# Designing a minibinder against YqeC

The target is the selenium-dependent hydroxylase accessory protein YqeC from Eubacteriales, or possibly one domain of it.

Target sequence: MLKIRPEKHRLIAVVGAGGKTTLIYELARELKKAGYRAAVTTTTHMYKEGRYGFVPVGNGVSGEKLTGVSPEVPRGMLETYDVVLVEADGSHGLPLKCPASFEPVIPVETDLVIGVAGASAVGKSFREKCHRFETACQSLGRLPEDLITEQDVIRCLTEKFGQKKNVDCEYRYVVNQAEVLSKKQMERLLYFQKSQTDIGVVISFSMERWYNS

Starting binder sequence: MVSEEEEEELRYEAEYVFEYYKGRPGPEELEEAAREIMEDYGDDDGEEALSALRRLYLEIKKESEEESEEEEERR

Backbone model:
């Protein structure tokens, strides 16, 4: 799917919005089925309750959430695990984001970064559905009240102002929540995706469905 | 007034800022991050949220300095 090779891509950081946690647990489950020992952790914070039998690792607990580990910690977990999956930034539960000046905190010596965005942002305003919307708008040449387009989503995932910020390793991207798109919206999204050199997929985790190659 | 939930989120943001800059963000970096964080707080709540964030910055900086001093003393 994302052409992940567990012997090469051992430390994987997931950034962006629109279903990072779900992607992490889906990948962990597939790795376990393939015979790999996978761990889940975070450099930001995430819910302490795991999925599919995975218990996420944090530095501590505050309420229902784990606090993040230092960016040096995930590499060391590879002494015990074959693959470590890291949720590396927050999105306030929104489907789209661009990183602020202090984001993302990517773990030391990460092998692969996966950027995620949700298609549910399309047709909604940046102010309503984009985390760090002023930063995103400035980079895209858009206004906060403008409606997010399919191209805007792809640019946030594939350009260095967006989810590729400070990525110096292999990169892949995901557009999740594709089930909410009309036929025309899907056609436009796939049109813009085809011009990208980065490996990306268009999916729905909730429908367990793939919309592109 | 900033709610308990909002203060918790501000603390996570502030800790994340310090982590990004390896525990030593400069004044300009702290101010830029503050502007970006305050996007989440409308005009009505912004001054209170900013005040809380700045207090949290000071707390985190002090804790970092105290941890370094304790490590030196334990050597």
């Amino acid at each position: 799917m994302l052409k992940i090779r567990p012997e090469k891509h051992r430390l994987i950081a997931v950034v962006g919005a629109g279903g990072k946690t779900t992607l992490i647990y889906e990948l962990a489950r597939e790795l376990k089925k393939a015979g790999y020992r996978a761990a889940v952790t975070t450099t930001t914070h995430m819910y302490k309750e795991g999925r599919y039998g995975f218990v996420p690792v944090g530095n501590g607990v505050s309420g229902e959430k784990l606090t993040g580990v230092s960016p040096e910690v995930p590499r060391g977990m590879l002494e015990t695990y074959d693959v470590v999956l890291v949720e590396a930034d927050g999105s306030h539960g929104l489907p789209l984001k661009c990183p602020a000046s202090f984001e993302p905190v990517i773990p030391v010596e990460t092998d692969l970064v996966i950027g995620v965005a949700g298609a549910s942002a399309v047709g909604k305003s940046f102010r309503e559905k984009c985390h760090r919307f002023e930063t995103a708008c400035q980079s895209l040449g858009r206004l906060p009240e403008d409606l997010i387009t399919e191209q805007d989503v792809i640019r946030c995932l594939t350009e260095k102002f967006g989810q590729k910020k400070n990525v110096d390793c292999e990169y892949r991207y995901v557009v999740n929540q594709a089930e909410v798109l009309s036929k025309k919206q899907m056609e436009r999204l796939l049109y813009f995706q085809k011009s990208q050199t980065d490996i990306g997929v268009v999916i729905s985790f909730s429908m367990e469905r793939w919309y592109n190659s | 007034m900033v709610s308990e939930e909002e203060e918790e989120e501000l603390r996570y943001e502030a800790e994340y800022v310090f982590e990004y800059y390896k525990g030593r963000p400069g004044p300009e970096e702290l101010e830029e991050a503050a502007r970006e964080i305050m996007e989440d707080y409308g005009d009505d709540d912004g001054e209170e949220a900013l005040s809380a964030l700045r207090r949290l910055y000071l707390e985190i900086k002090k804790e970092s300095e105290e941890e370094s001093e304790e490590e030196e003393e334990r050597r």

Every structure and outcome here is a computed prediction, not a laboratory measurement.

## Trial 1: Tyr12His/Val17Thr

Tyr12His/Val17Thr underperforms the starting design in silico by a wide margin. In the binder's first helix, Tyr12 originally lies against target His45 and hydrogen-bonds to Ser62, while Val17 touches target Phe102. The variant has no reliably predicted binding mode. Shortening the aromatic side chain or putting a hydroxyl beside the phenyl ring could be responsible.

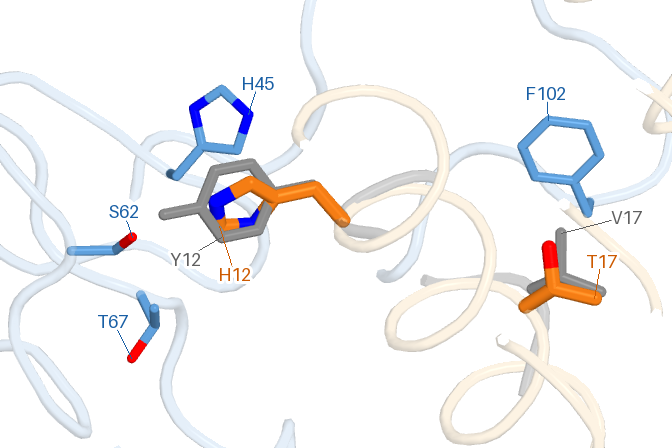
Tyr12His/Val17Thr overlaid on the earlier pose near target His45, Ser62 and Phe102, with old side chains gray, new ones orange and target residues blue. The close-ups each come from a single predicted structure, whose polar contacts are dashed; some don't hold up in repeat predictions, and the text doesn't count them.

## Trial 2: Glu19Asp/Glu32Gln/Ala33Leu/Ile37Gln

With Glu19Asp/Glu32Gln/Ala33Leu/Ile37Gln, the binder greatly underperforms the start in silico. Its Glu19 originally meets target Pro71 and Val105. On the second helix, Glu32 touches target Ser101, and Ala33 and Ile37 both contact target Phe102. The variant cannot be placed with confidence. Added bulk and polarity around Phe102 are plausible causes, though no substitution is isolated.

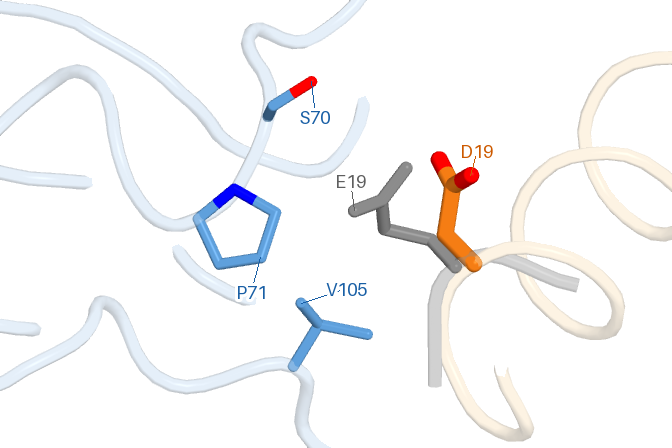
Glu19Asp superimposed on the earlier pose beside target Ser70, Pro71 and Val105.

## Trial 3: Tyr20Gln

Tyr20Gln falls far short of the starting design in silico. Binder Tyr20, on the first helix, covers the target loop from Phe102 to Val105 and hydrogen-bonds to Asn166. With glutamine, the predicted placement becomes unreliable. An amide can form hydrogen bonds, but it probably cannot replace the broad surface of the ring.

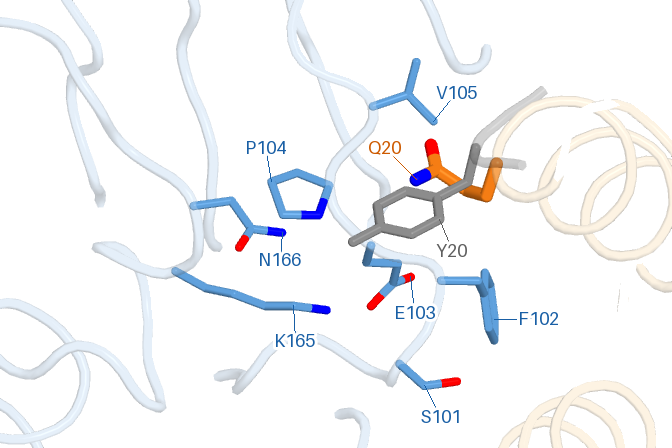
Tyr20Gln overlaid on the earlier pose, with target Phe102 to Val105 and Asn166.

## Trial 4: Glu13Arg/Asp40Ser

The pair Glu13Arg/Asp40Ser also underperforms heavily in silico. Binder Glu13 originally forms a salt bridge with target Arg132, despite lying near the like-charged Glu103, and binder Asp40 hydrogen-bonds to target His92. No dependable arrangement emerges for the variant. Reversing the charge beside Arg132 may introduce repulsion, although losing Asp40 could also matter.

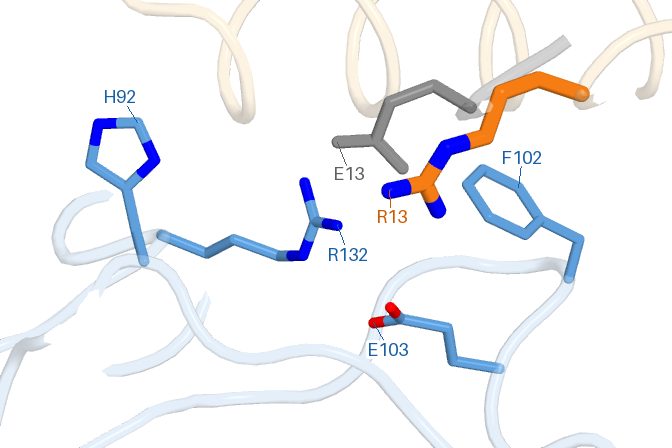
Glu13Arg near target His92, Phe102, Glu103 and Arg132.

## Trial 5: Tyr12His

On its own, Tyr12His underperforms the start in silico by a large margin. The model again cannot position the binder, so this substitution suffices for the kind of loss seen in trial 1, and the effect of Val17Thr stays unknown. Histidine's short, rigid side chain may be poorly shaped to replace tyrosine's contacts with target His45 and Ser62.

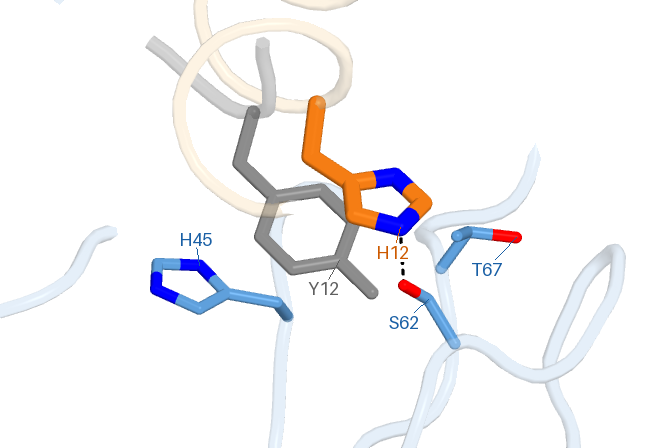
Tyr12His beside target His45, Ser62 and Thr67.

## Trial 6: Glu8His/Glu32Lys

Glu8His/Glu32Lys performs on a par with the start in silico and is not kept. Binder Glu8 hydrogen-bonds to target Ser62, whereas His8 only grazes Ser62 and Gly63. Binder Lys32 touches target Ser101 just as the glutamate does. Neither the hydrogen bond at position 8 nor the negative charge at 32 appears essential.

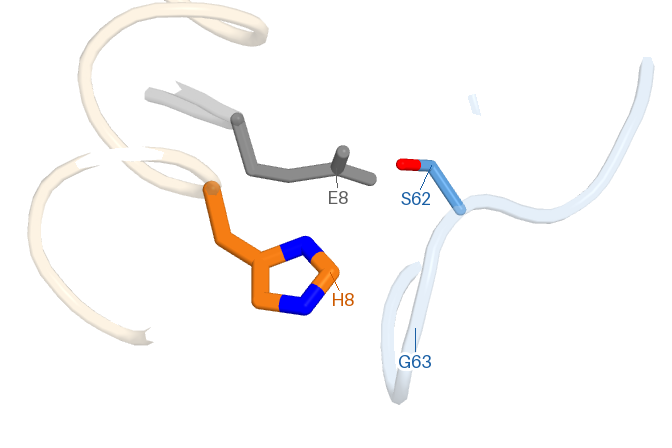
Glu8His next to target Ser62 and Gly63.

## Trial 7: Glu8Asp/Tyr16Thr/Glu36Asp/Ile37Lys

Glu8Asp/Tyr16Thr/Glu36Asp/Ile37Lys underperforms sharply in silico. Besides shortening Glu8, it removes binder Tyr16 from its site among target Thr44, Asp89 and Phe102 to Val105. It also shortens binder Glu36, which hydrogen-bonds to the side chain and backbone of target Ser101, and replaces Ile37 with a charged residue beside target Phe102. The resulting placement is too uncertain to tell these effects apart.

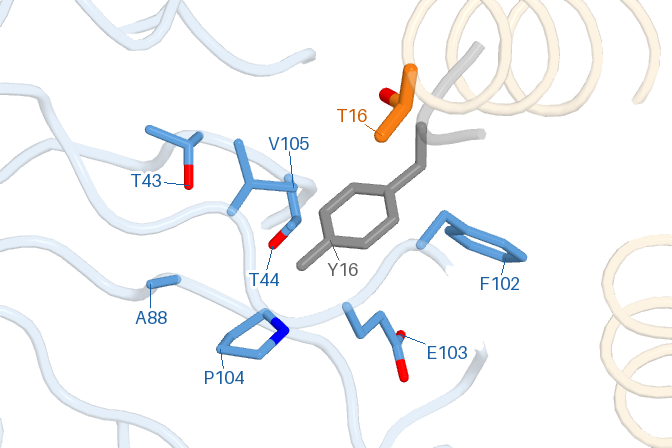
Tyr16Thr among target Thr44, Ala88, Phe102 and Val105.

## Trial 8: Glu9Leu/Glu19Val/Tyr21Arg/Asp40Glu

Another large drop in silico follows Glu9Leu/Glu19Val/Tyr21Arg/Asp40Glu. In the starting binder, Glu9 only brushes target His45, Lys65 and His92, and Tyr21 is similarly marginal at target Ser101 and Phe102. Binder Glu19 and Asp40 have firmer contacts, with target Pro71 and His92 respectively. Disturbing those may matter, but the variant yields no trustworthy complex to examine.

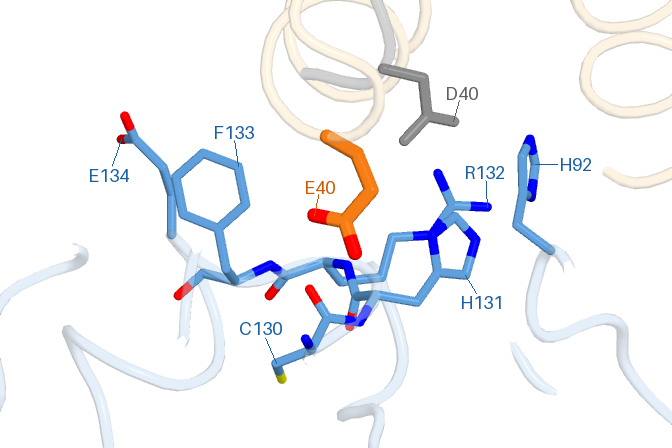
Asp40Glu laid onto the earlier pose near target His92 and Cys130 to Glu134.

## Trial 9: Glu8Gln/Glu13Asp/Tyr16Ile/Glu36Arg

Glu8Gln/Glu13Asp/Tyr16Ile/Glu36Arg strongly underperforms in silico, leaving the start as the best design so far. The binder's orientation is again unresolved. As in trial 7, a β-branched residue replaces binder Tyr16, and Glu36 is altered opposite target Ser101. Either shared feature could explain both results, while the other substitutions are chemically milder.

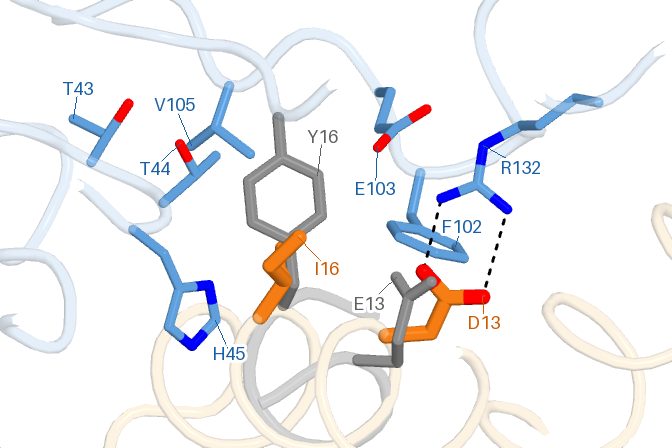
Tyr16Ile and Glu13Asp near target Thr44, Phe102, Glu103 and Arg132.

## Trial 10: Tyr16Ala

Tyr16Ala outperforms the start in silico and becomes the best design so far. Binder Tyr16 touches six target residues and hydrogen-bonds to the backbone of Ala88 and Val105, whereas alanine touches only Phe102. Binder Glu19 also loses contact with target Pro71 and is no longer close to the like-charged Glu72.

The lost contacts do not explain the gain. Tyrosine may crowd this site, and alanine favors helix formation more than tyrosine, threonine or isoleucine does. Removing the ring is therefore not enough to account for trials 7 and 9.

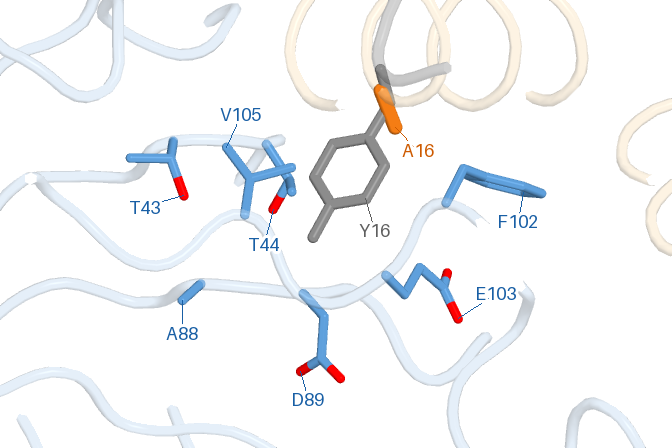
Tyr16Ala with target Thr44, Ala88, Asp89, Phe102 and Val105.

## Trial 11: Tyr20Gln

Added to the Ala16 design, Tyr20Gln underperforms severely in silico. Once more, no credible binding mode remains when binder Tyr20 gives up its hold on target Phe102 to Val105 and Asn166. The two neighboring tyrosines evidently differ: the one at 16 is dispensable, while the one at 20 seems to anchor the helix.

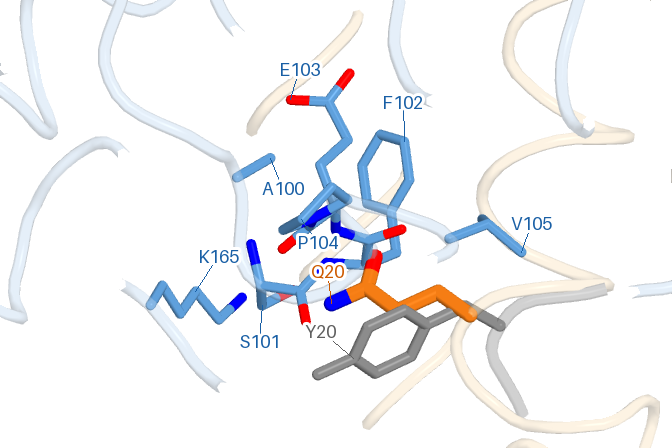
Tyr20Gln superimposed on the earlier pose along target Ala100 to Val105 and Lys165.

## Trial 12: Glu9Tyr/Glu13Asp/Glu39Val/Glu71Arg

Glu9Tyr/Glu13Asp/Glu39Val/Glu71Arg outperforms the Ala16 design in silico, and all four substitutions carry forward. In that parent, binder Glu9 forms a salt bridge with target Lys65 and a hydrogen bond with His92. Tyr9 trades both for a ring resting against His92. Binder Asp13 keeps the salt bridge to target Arg132, remains near Glu103 and adds contact with Phe102.

Binder Val39 gives up glutamate's hydrogen bonds to the backbone of target Phe133 and Glu134, and sits against those residues instead. Binder Glu19 gains contact with target Val105, while position 71, on the third helix, makes no consistent target contact with either side chain. More nonpolar contact and less negative charge may help, but no single substitution can take the credit.

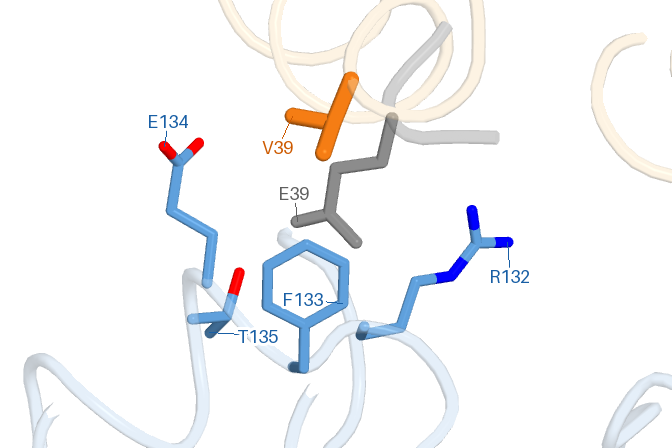
Glu39Val beside target Arg132, Phe133, Glu134 and Thr135.

## Trial 13: Tyr20Gln

In this background, Tyr20Gln plainly underperforms the best design so far in silico, though less drastically than before. Binder Gln20 retains contact with target Phe102 and hydrogen-bonds to the backbone of Pro104. However, the contact with Glu103 and the bond to Asn166 disappear, and binder Glu19 leaves target Val105. The rest of the interface now seems able to hold the binder in place, yet tyrosine is still preferred.

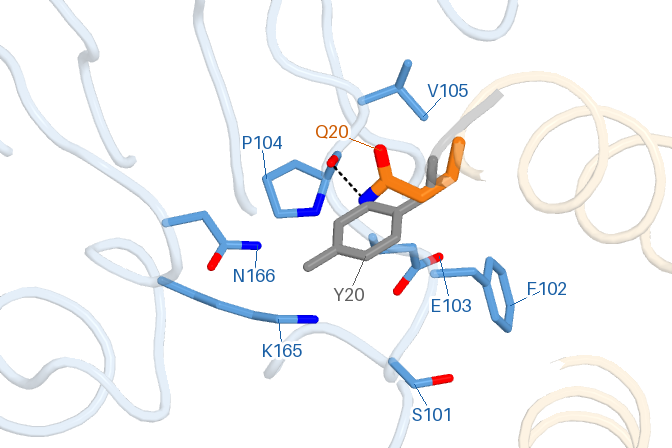
Tyr20Gln against target Phe102, Glu103, Pro104 and Asn166.

## Trial 14: Tyr12Gln/Glu19Asn

Tyr12Gln/Glu19Asn outperforms its parent in silico and becomes the best design so far. Binder Gln12 preserves tyrosine's contact with target His45 and adds a hydrogen bond to it. Binder Asn19 stays against target Pro71, leaves Val105 and hydrogen-bonds to the backbone of Thr43 and Val69. Nearby, binder Glu15 gains contact with target Thr67, and Tyr20 regains Val105.

Amides can both donate and accept hydrogen bonds, which may suit these polar sites. Flexible glutamine may also adapt where histidine cannot, although the backgrounds differ and neither new substitution is tested alone.

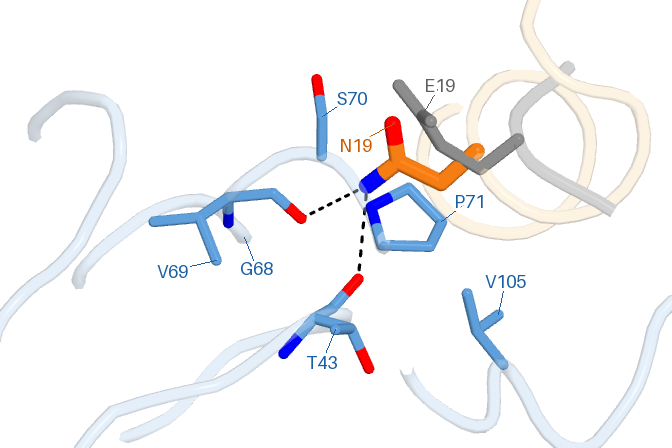
Glu19Asn near target Thr43, Val69, Pro71 and Val105.

## Trial 15: Lys22Ile

Lys22Ile roughly matches the best design so far in silico and is set aside. Binder Lys22, in the loop after the first helix, only skims target Glu72, while isoleucine settles against both Pro71 and Glu72. Binder Asn19 gains a hydrogen bond to the backbone of target Gly68, but binder Tyr21 loses contact with target Phe102. These gains and losses may cancel.

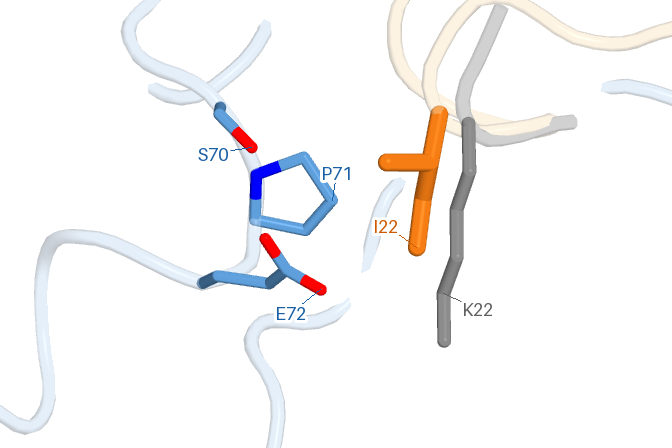
Lys22Ile beside target Ser70, Pro71 and Glu72.

## Trial 16: Glu15Thr

Glu15Thr leaves performance in silico essentially unchanged and is not adopted. The shorter side chain touches target Thr44 in place of Thr67. Binder Tyr9 gains a hydrogen bond to the backbone of target His92, and binder Arg11 reaches target His45 and Ser62. However, binder Gln12 loses its bond to target His45, and binder Tyr21 leaves target Phe102. The contacts appear to be redistributed without net benefit.

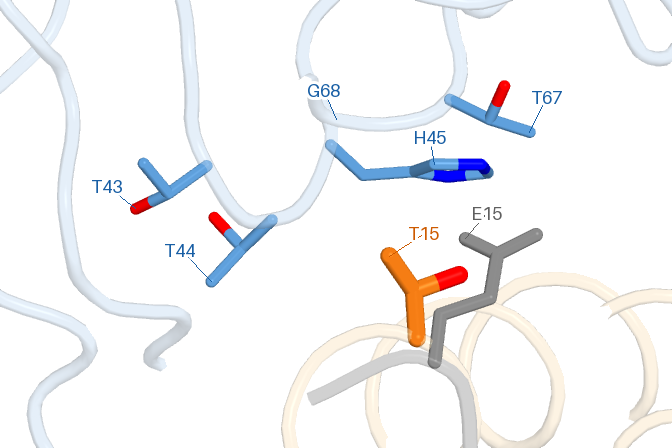
Glu15Thr among target Thr44, His45 and Thr67.

## The resulting design

The best design overall comes from trial 14 and carries Glu9Tyr/Tyr12Gln/Glu13Asp/Tyr16Ala/Glu19Asn/Glu39Val/Glu71Arg. It far outperforms the start in silico, and its interface is predicted with confidence.

Final binder sequence: MVSEEEEEYLRQDAEAVFNYYKGRPGPEELEEAAREIMVDYGDDDGEEALSALRRLYLEIKKESEEESEEREERR

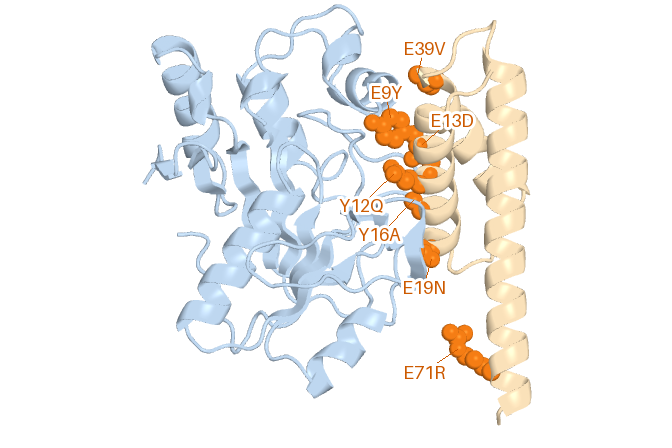
The final complex, with the target pale blue, the binder pale orange and the side chains that differ from the start as orange spheres.

## What the target wants from a binder

The predictions favor a binder that surrounds target Phe102 with largely nonpolar side chains from two helices: Ala16, Val17, Tyr20, Tyr21, Ala33 and Ile37. The clearest preferences are for small alanine at binder position 16 and for tyrosine at 20, where it spans target Phe102 to Val105 and reaches Asn166.

Around this core, the favored binder has amides at 12 and 19, facing target His45 and the backbone of Thr43 and Val69. It places an acidic residue at 13 near target Arg132, and keeps Glu36 against target Ser101. Binder Tyr9 meets target His92, and Val39 meets target Phe133 and Glu134. These choices rest on combined substitutions and so are less certain. Binder positions 8, 15, 22 and 32 tolerate the changes made in trials 6, 15 and 16.

The predictions argue against glutamine at binder position 20 and, at least in the starting background, histidine at 12. More tentatively, they disfavor a positive charge at 13, polar residues at 37 and changes to Glu36. Extra contacts alone are an unreliable guide, since this target is predicted to prefer alanine at 16 to a tyrosine that touches much more of it.